The binder covered a broad, largely nonpolar surface of helices, loops and strands on a transposase family protein from Turicibacter, possibly a single domain of it. The starting design was a 67-residue minibinder made of two helices joined by a loop.

Target sequence: MNLNVFFPENLMIQSIENNEHIILICLKSESKFNHCPLCGMKSHQVHSTYLRKPLDASILNKPVQLRIQAKKFFCLNPNCKRQIFTERFTGFLNAYRRLTIRLEEVFLQLSLSMSAEALSRFLFKLGYKRSGDALLDLLRRIDSTEKDIKNQSLTHIGVDDFSFRRGSTLERLFVI

Starting binder: MDEERRRRIEKVLTLLMVIARRILEIMAKHGNMSTEEIKEFKKEVKEEFEEFMEMFEKEMEEEEKKQ

This is the structural model for those sequences.
Amino acid sequence: MNLNVFFPENLMIQSIENNEHIILICLKSESKFNHCPLCGMKSHQVHSTYLRKPLDASILNKPVQLRIQAKKFFCLNPNCKRQIFTERFTGFLNAYRRLTIRLEEVFLQLSLSMSAEALSRFLFKLGYKRSGDALLDLLRRIDSTEKDIKNQSLTHIGVDDFSFRRGSTLERLFVI
Amino acid sequence: MDEERRRRIEKVLTLLMVIARRILEIMAKHGNMSTEEIKEFKKEVKEEFEEFMEMFEKEMEEEEKKQ
Repeated sequence: MNLNVFFPENLMIQSIENNEHIILICLKSESKFNHCPLCGMKSHQVHSTYLRKPLDASILNKPVQLRIQAKKFFCLNPNCKRQIFTERFTGFLNAYRRLTIRLEEVFLQLSLSMSAEALSRFLFKLGYKRSGDALLDLLRRIDSTEKDIKNQSLTHIGVDDFSFRRGSTLERLFVI
Repeated sequence: MDEERRRRIEKVLTLLMVIARRILEIMAKHGNMSTEEIKEFKKEVKEEFEEFMEMFEKEMEEEEKKQ
């Protein structure tokens, strides 16, 4: 259980904005290298930077939006078909996804526990007001990829070590 | 009562509460919130999760009645 790793260590918080409707956390990659996803070769040569905007798990009815200035690297393997690859955040954010892995787990567990109508009401309560076809497409994509992802652990929170009892868990987590 | 569904929801609630606490700690560390603001925010978070659990319990009861 390592509760000190909430964001990947190579992502540095640049700013936090808490407004009425959203919490915005800006992060910048300080990675010096990454591994090509096709051949595995380490690369330290940055090609460019780009912005990732995934949602993270909400607080109250207020969604958390991340803005991650991430890197692209050159693949340095002359025998690899890949020339440029996007930085990977294993255990935190999958490539090309618009939700963090932990938020995908929330949606998956809720979708397995209730009807689509109930799910929509609960997601709205959590501040996810993207209803309709976009939400359904997202849930289908998560469901189709999670069929055999048995142990895609929540590496950045350690939730599996907690047992939940409604009153006592709330008191322990929010005592300061 | 469906124990597997209840366990899943409890896991979701635990995950959301842990995330909320860590974000509050980060916001406090970066000077975004005063001690009093953190205290009020934690009270609101607790109330919201209690409402979430009540909604879930009502949904489970309604589904059992349709059997």

All structures and effects described here came from computation, not from experiment. Each trial made swaps in the parent, the best binder up to that point, and was compared with it. Because the swaps came in pairs, credit and blame usually had to be shared.

The first trial combined Leu13Glu and Phe56Leu. Leu13, on the binder's first helix, had no steady partner, while Phe56, on the second, lay against target Phe122. The predicted loss was large, and the variant could not be placed reliably on the target. A new charge near a nonpolar face, or the removal of an aromatic ring, may have been responsible.

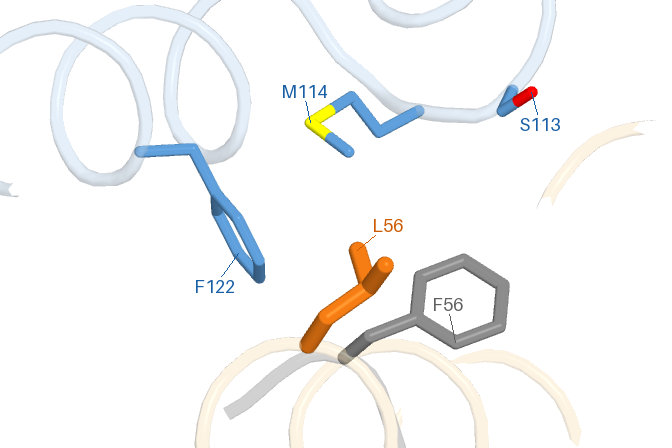
Phe56Leu overlaid on the parent's pose near target Ser113, Met114 and Phe122, with the old side chain gray, the new one orange and target residues blue. Only one of the repeated predictions is pictured each time, with dashes for its possible hydrogen bonds; the discussion ignores those that don't recur across predictions.

Trial 2 made Ile9Gln and Glu51Ser. Ile9 had rested on target Ser113, and Glu51 had formed a salt bridge with target Lys125. A large predicted loss followed, again without a dependable binding mode. Glutamine is more costly to bury than isoleucine and serine cannot form a salt bridge, so either swap could have contributed.

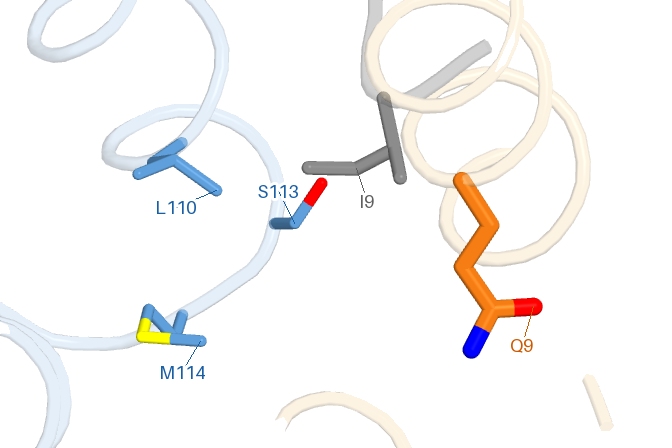
Ile9Gln beside target Leu110, Ser113 and Met114.

In trial 3, Arg8Val accompanied Glu54Gln. Arg8 had lain along target Gln109 and Leu112, hydrogen bonding to the latter's backbone, whereas Glu54 had no regular contact. The result was a predicted loss. Val8 only grazed target Gln109 and Ser113, Gln54 brushed target Arg166, and binder Leu16 left target Leu126. Valine probably lacked the reach of arginine, and its side chain could donate no hydrogen bond.

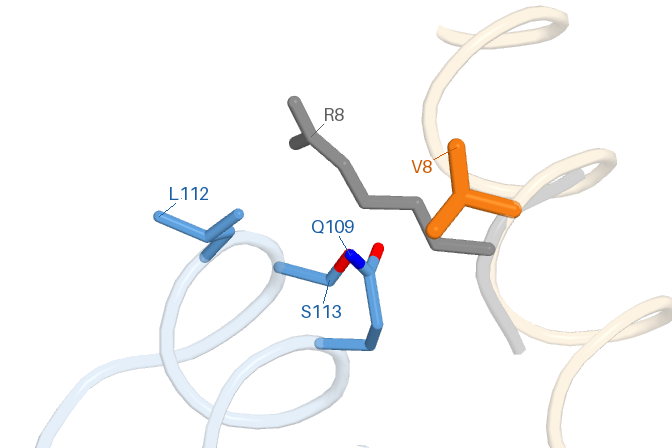
Arg8Val with target Gln109, Leu112 and Ser113.

Trial 4 introduced Ile19Tyr and Phe41Tyr. Ile19, midway along the first helix, had touched target Phe6, Ala57, Arg102 and Ile157, while Phe41, on the second, skimmed target Leu60. The pair brought a predicted gain and became the parent. Tyr19 gave up Ile157 but reached target Ser58 and Val64 and hydrogen bonded to Asp56. Tyr41 settled against target Ile59 and Leu60. A ring tipped with a hydroxyl seemed to suit this mixture of nonpolar and polar groups.

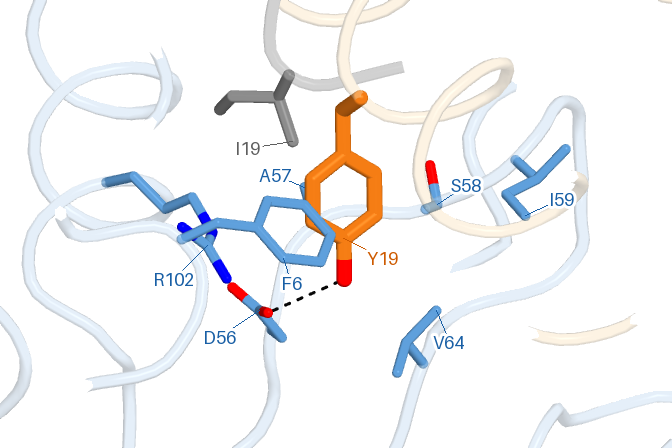
Ile19Tyr among target Phe6, Asp56, Ala57, Ser58, Val64 and Arg102.

Arg8Val returned in trial 5, alongside Met27Gln. In this parent Arg8 touched target Leu112, and Met27 covered the target's strand residues Ile16, Asn18 and Ile23. The predicted loss was large, leaving no credible model of the complex. Besides shortening residue 8, the pair put an amide beside the isoleucines, which probably suited them less than methionine had.

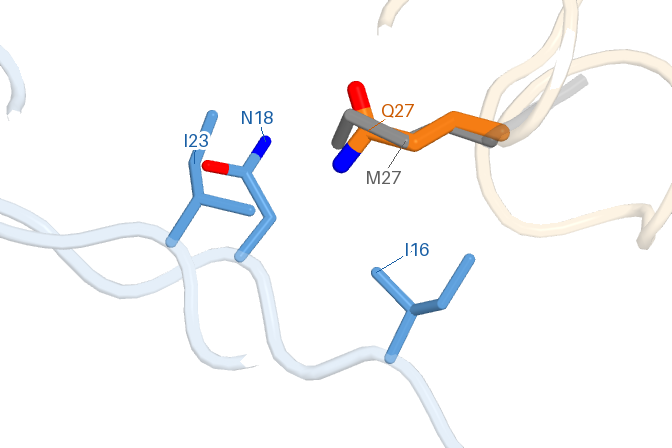
Met27Gln overlaid on the parent's pose near target Ile16, Asn18 and Ile23.

Trial 6 paired Met27Gly, at the same strand site, with Val45Met, where valine had touched target Leu60. This gave a predicted loss. Gly27 scarcely reached target Ile16, and Met45 simply retained Leu60. The binder shifted, drawing its Ile23 and Ile26 off target Phe6. Glycine presumably left a gap over the strands and may also have loosened the helix.

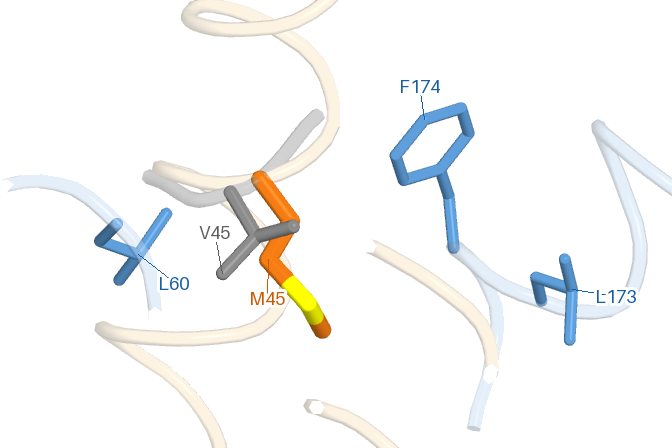
Val45Met near target Leu60, Leu173 and Phe174, with the old binder overlaid on the new pose.

Trial 7 changed neighboring turns of the first helix with Arg5His and Arg8Trp. Arg5 had hydrogen bonded to the backbone of target Ser113, and Arg8 had leaned on target Leu112. A large loss was predicted, and the binder's position became uncertain. Rigid rings may have been poor substitutes for long, flexible side chains able to reach backbone oxygens.

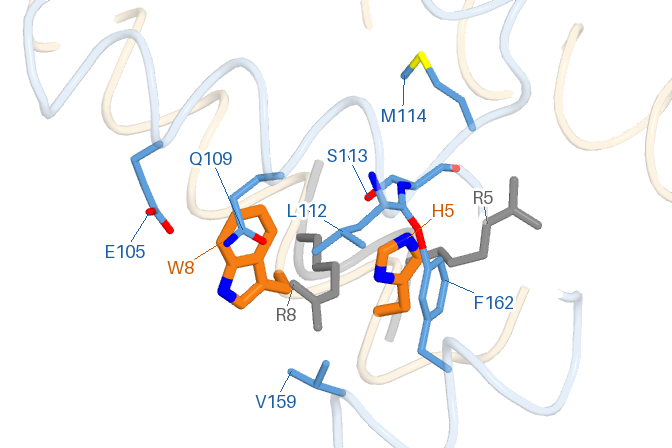
Arg5His and Arg8Trp overlaid on the parent's pose near target Gln109, Leu112 and Ser113.

Trial 8 tested Met33Tyr and Phe52Leu. Met33, in the binder's loop, had only brushed target Asn18, while Phe52 sat against target Phe122, Lys125 and Leu126. With a predicted gain, this variant took over as parent. Tyr33 lay on Asn18 and hydrogen bonded to its backbone, and Leu52 kept the phenylalanine's partners. Binder Ile9 also reached target Leu110. The loop's new contact was a plausible cause, although leucine may also have fitted more comfortably.

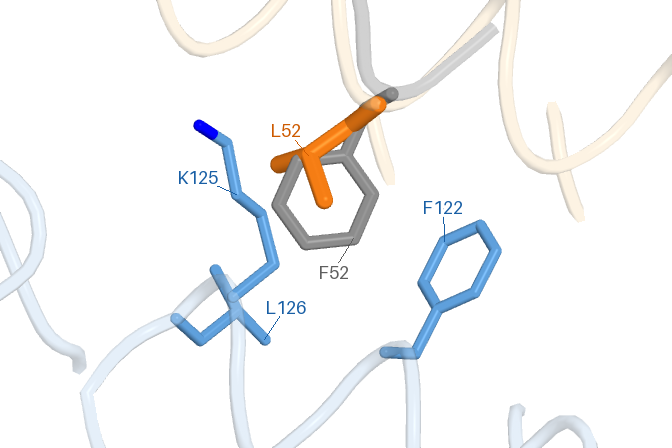
Phe52Leu against target Phe122, Lys125 and Leu126, with the old binder overlaid on the new pose.

In trial 9, Glu10Leu and Glu50Pro replaced glutamates that had no lasting contact with the target. The outcome was a large predicted loss, with no trustworthy placement. Lost contacts could not explain it, but proline lacks the backbone hydrogen a helix needs and may have disrupted the second helix.

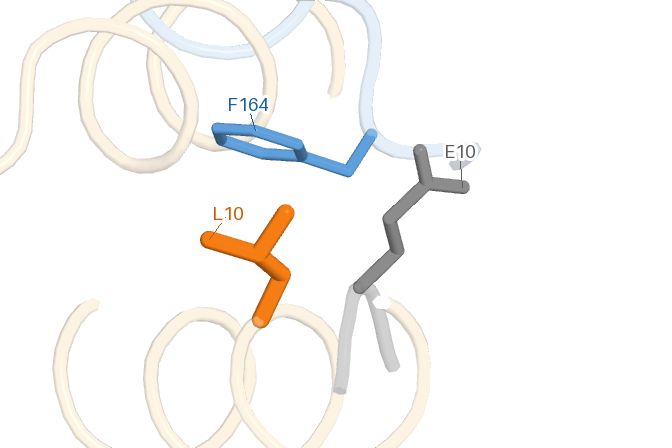
Glu10Leu overlaid on the parent's pose near target Phe164.

Trial 10 brought together Ile9Met and Gly31Leu. Ile9 touched target Leu110 and Ser113, while Gly31, at the end of the first helix, had no steady partner. A gain was predicted, and both swaps passed into the parent. Met9 kept Leu110 and extended to target Met114 and Phe122, while Leu31 met target Ile16. The added nonpolar packing apparently outweighed the hydrogen bonds lost from binder Arg8 and Tyr33 to target Ser113 and the Asn18 backbone, respectively.

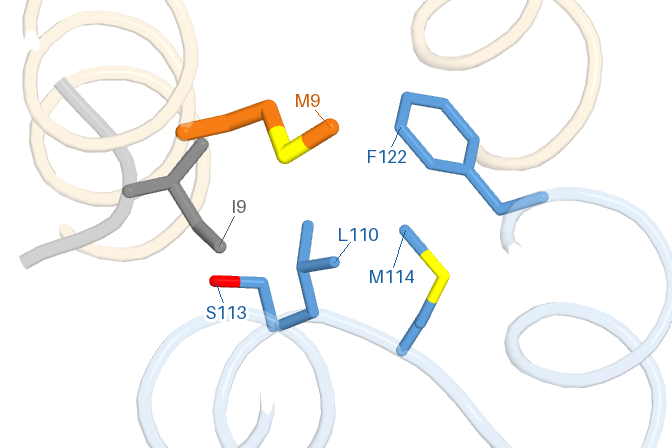
Ile9Met among target Leu110, Ser113, Met114 and Phe122.

Trial 11 made Leu16Met and Glu50Asp. Leu16 sat against target Val106 and Leu126, and Glu50 lay clear of the target. The prediction was essentially unchanged, so the parent stayed. Met16 kept these partners and added target Leu110, while Asp50 remained unengaged. Both swaps conserved the local chemistry, which probably limited their effect.

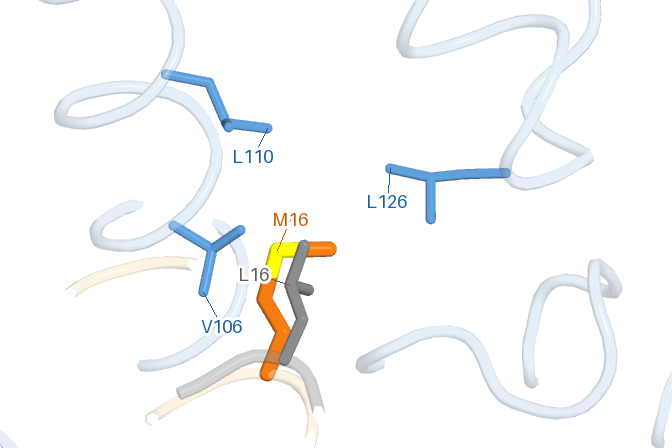
Leu16Met with target Val106, Leu110 and Leu126.

Trial 12 repeated Leu16Met, now with Asn32Gly at a loop position that had no regular partner in this parent. Again there was no appreciable predicted change, and neither swap was kept. Met16 touched only the leucine's former partners, and Gly32 gained none. Leucine and methionine appeared interchangeable at position 16.

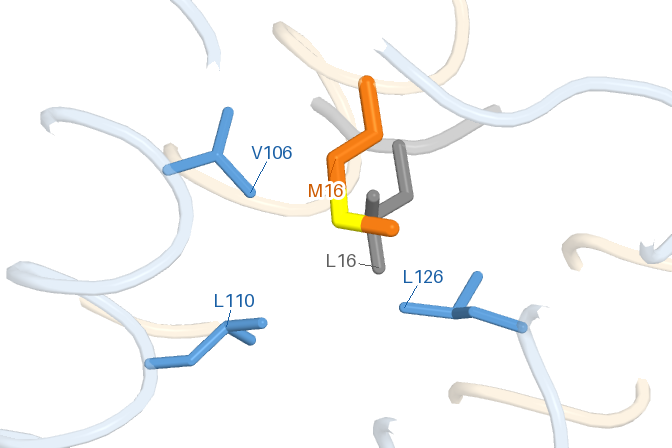
Leu16Met, from the variant carrying Asn32Gly, beside target Val106, Leu110 and Leu126.

In trial 13, Arg5Gln joined Leu24Glu. Arg5 still hydrogen bonded to the backbone of target Ser113, and Leu24 lightly touched target Ile59. The pair produced a predicted loss. Gln5 met Ser113 without the hydrogen bond, and Glu24 found no partner. The binder moved, parting its Leu16 from target Val106 and its Ala20 from target Ile59. Either the missing bond or a charge near nonpolar surface could have unsettled it.

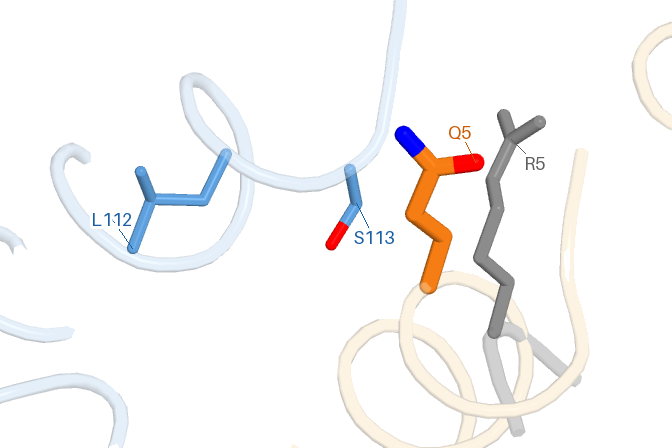
Arg5Gln near target Leu112 and Ser113, with the old binder overlaid on the new pose.

Trial 14 combined Met17Arg and His30Val. Met17 had nestled against target Leu170, Leu173 and Phe174, and His30 against target Ile13, Ser15 and Ile16. The variant was predicted to be about level with the parent, which was retained. In a shifted pose, Arg17 had no steady contact and Val30 held only Ile16. Binder Ile26 and Glu48 picked up target Leu3 and Asn61, respectively, but the contacts did not readily explain this tolerance.

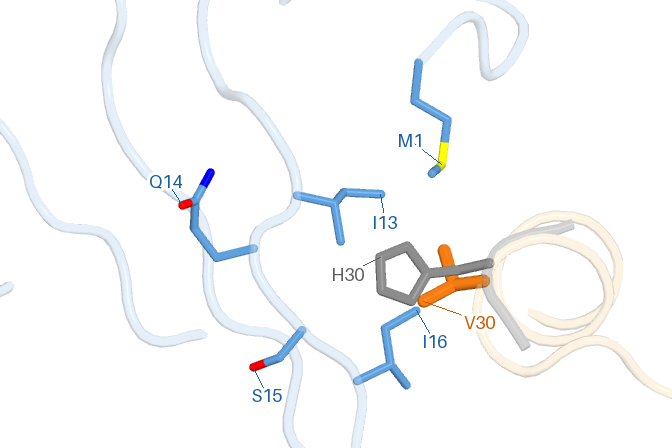
His30Val near target Ile13, Gln14, Ser15 and Ile16.

Trial 15 made Met17Ile, at the same nonpolar patch, and Ala20Val, where alanine had fitted against target Ile59. The predicted loss was large, and no convincing complex emerged. Since removal of Met17 had been tolerated before, crowding by Val20 was a reasonable suspect. However, both new residues branch close to the backbone and could have strained the helix.

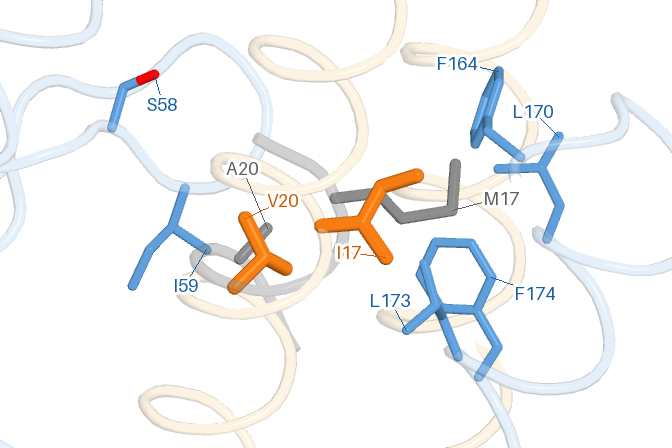
Met17Ile and Ala20Val overlaid on the parent's pose near target Ile59, Leu170, Leu173 and Phe174.

The best design was therefore that of trial 10, carrying Ile9Met, Ile19Tyr, Gly31Leu, Met33Tyr, Phe41Tyr and Phe52Leu. It showed a large predicted gain over the start and a confidently modelled interface.

Final binder: MDEERRRRMEKVLTLLMVYARRILEIMAKHLNYSTEEIKEYKKEVKEEFEELMEMFEKEMEEEEKKQ

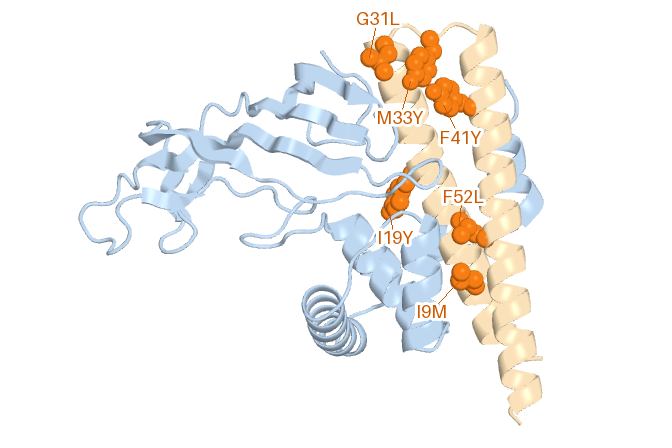
The final complex, with the target pale blue, the binder pale orange and side chains that differ from the start shown as orange spheres.

Overall, the predictions favored nonpolar coverage edged with polar contacts. Against the target's helices around Val106, Leu110, Phe122 and Leu126, they favored methionine at binder position 9, leucine or methionine at 16, and leucine at 52. The target's Phe6, Ile59 and Leu60 loops suited binder Tyr19 and Tyr41, with a small Ala20. Its strands around Ile16 and Asn18 suited binder Met27, Leu31 and Tyr33. At the edges, the preferred designs kept Arg5 and Arg8 for the target backbone at Ser113 and Leu112, and Glu51 for target Lys125.

Although each was tested only in a pair, the swaps to avoid were those that replaced these arginines, put polar side chains at binder positions 9, 13, 24 or 27, enlarged Ala20, or introduced glycine or proline within a helix.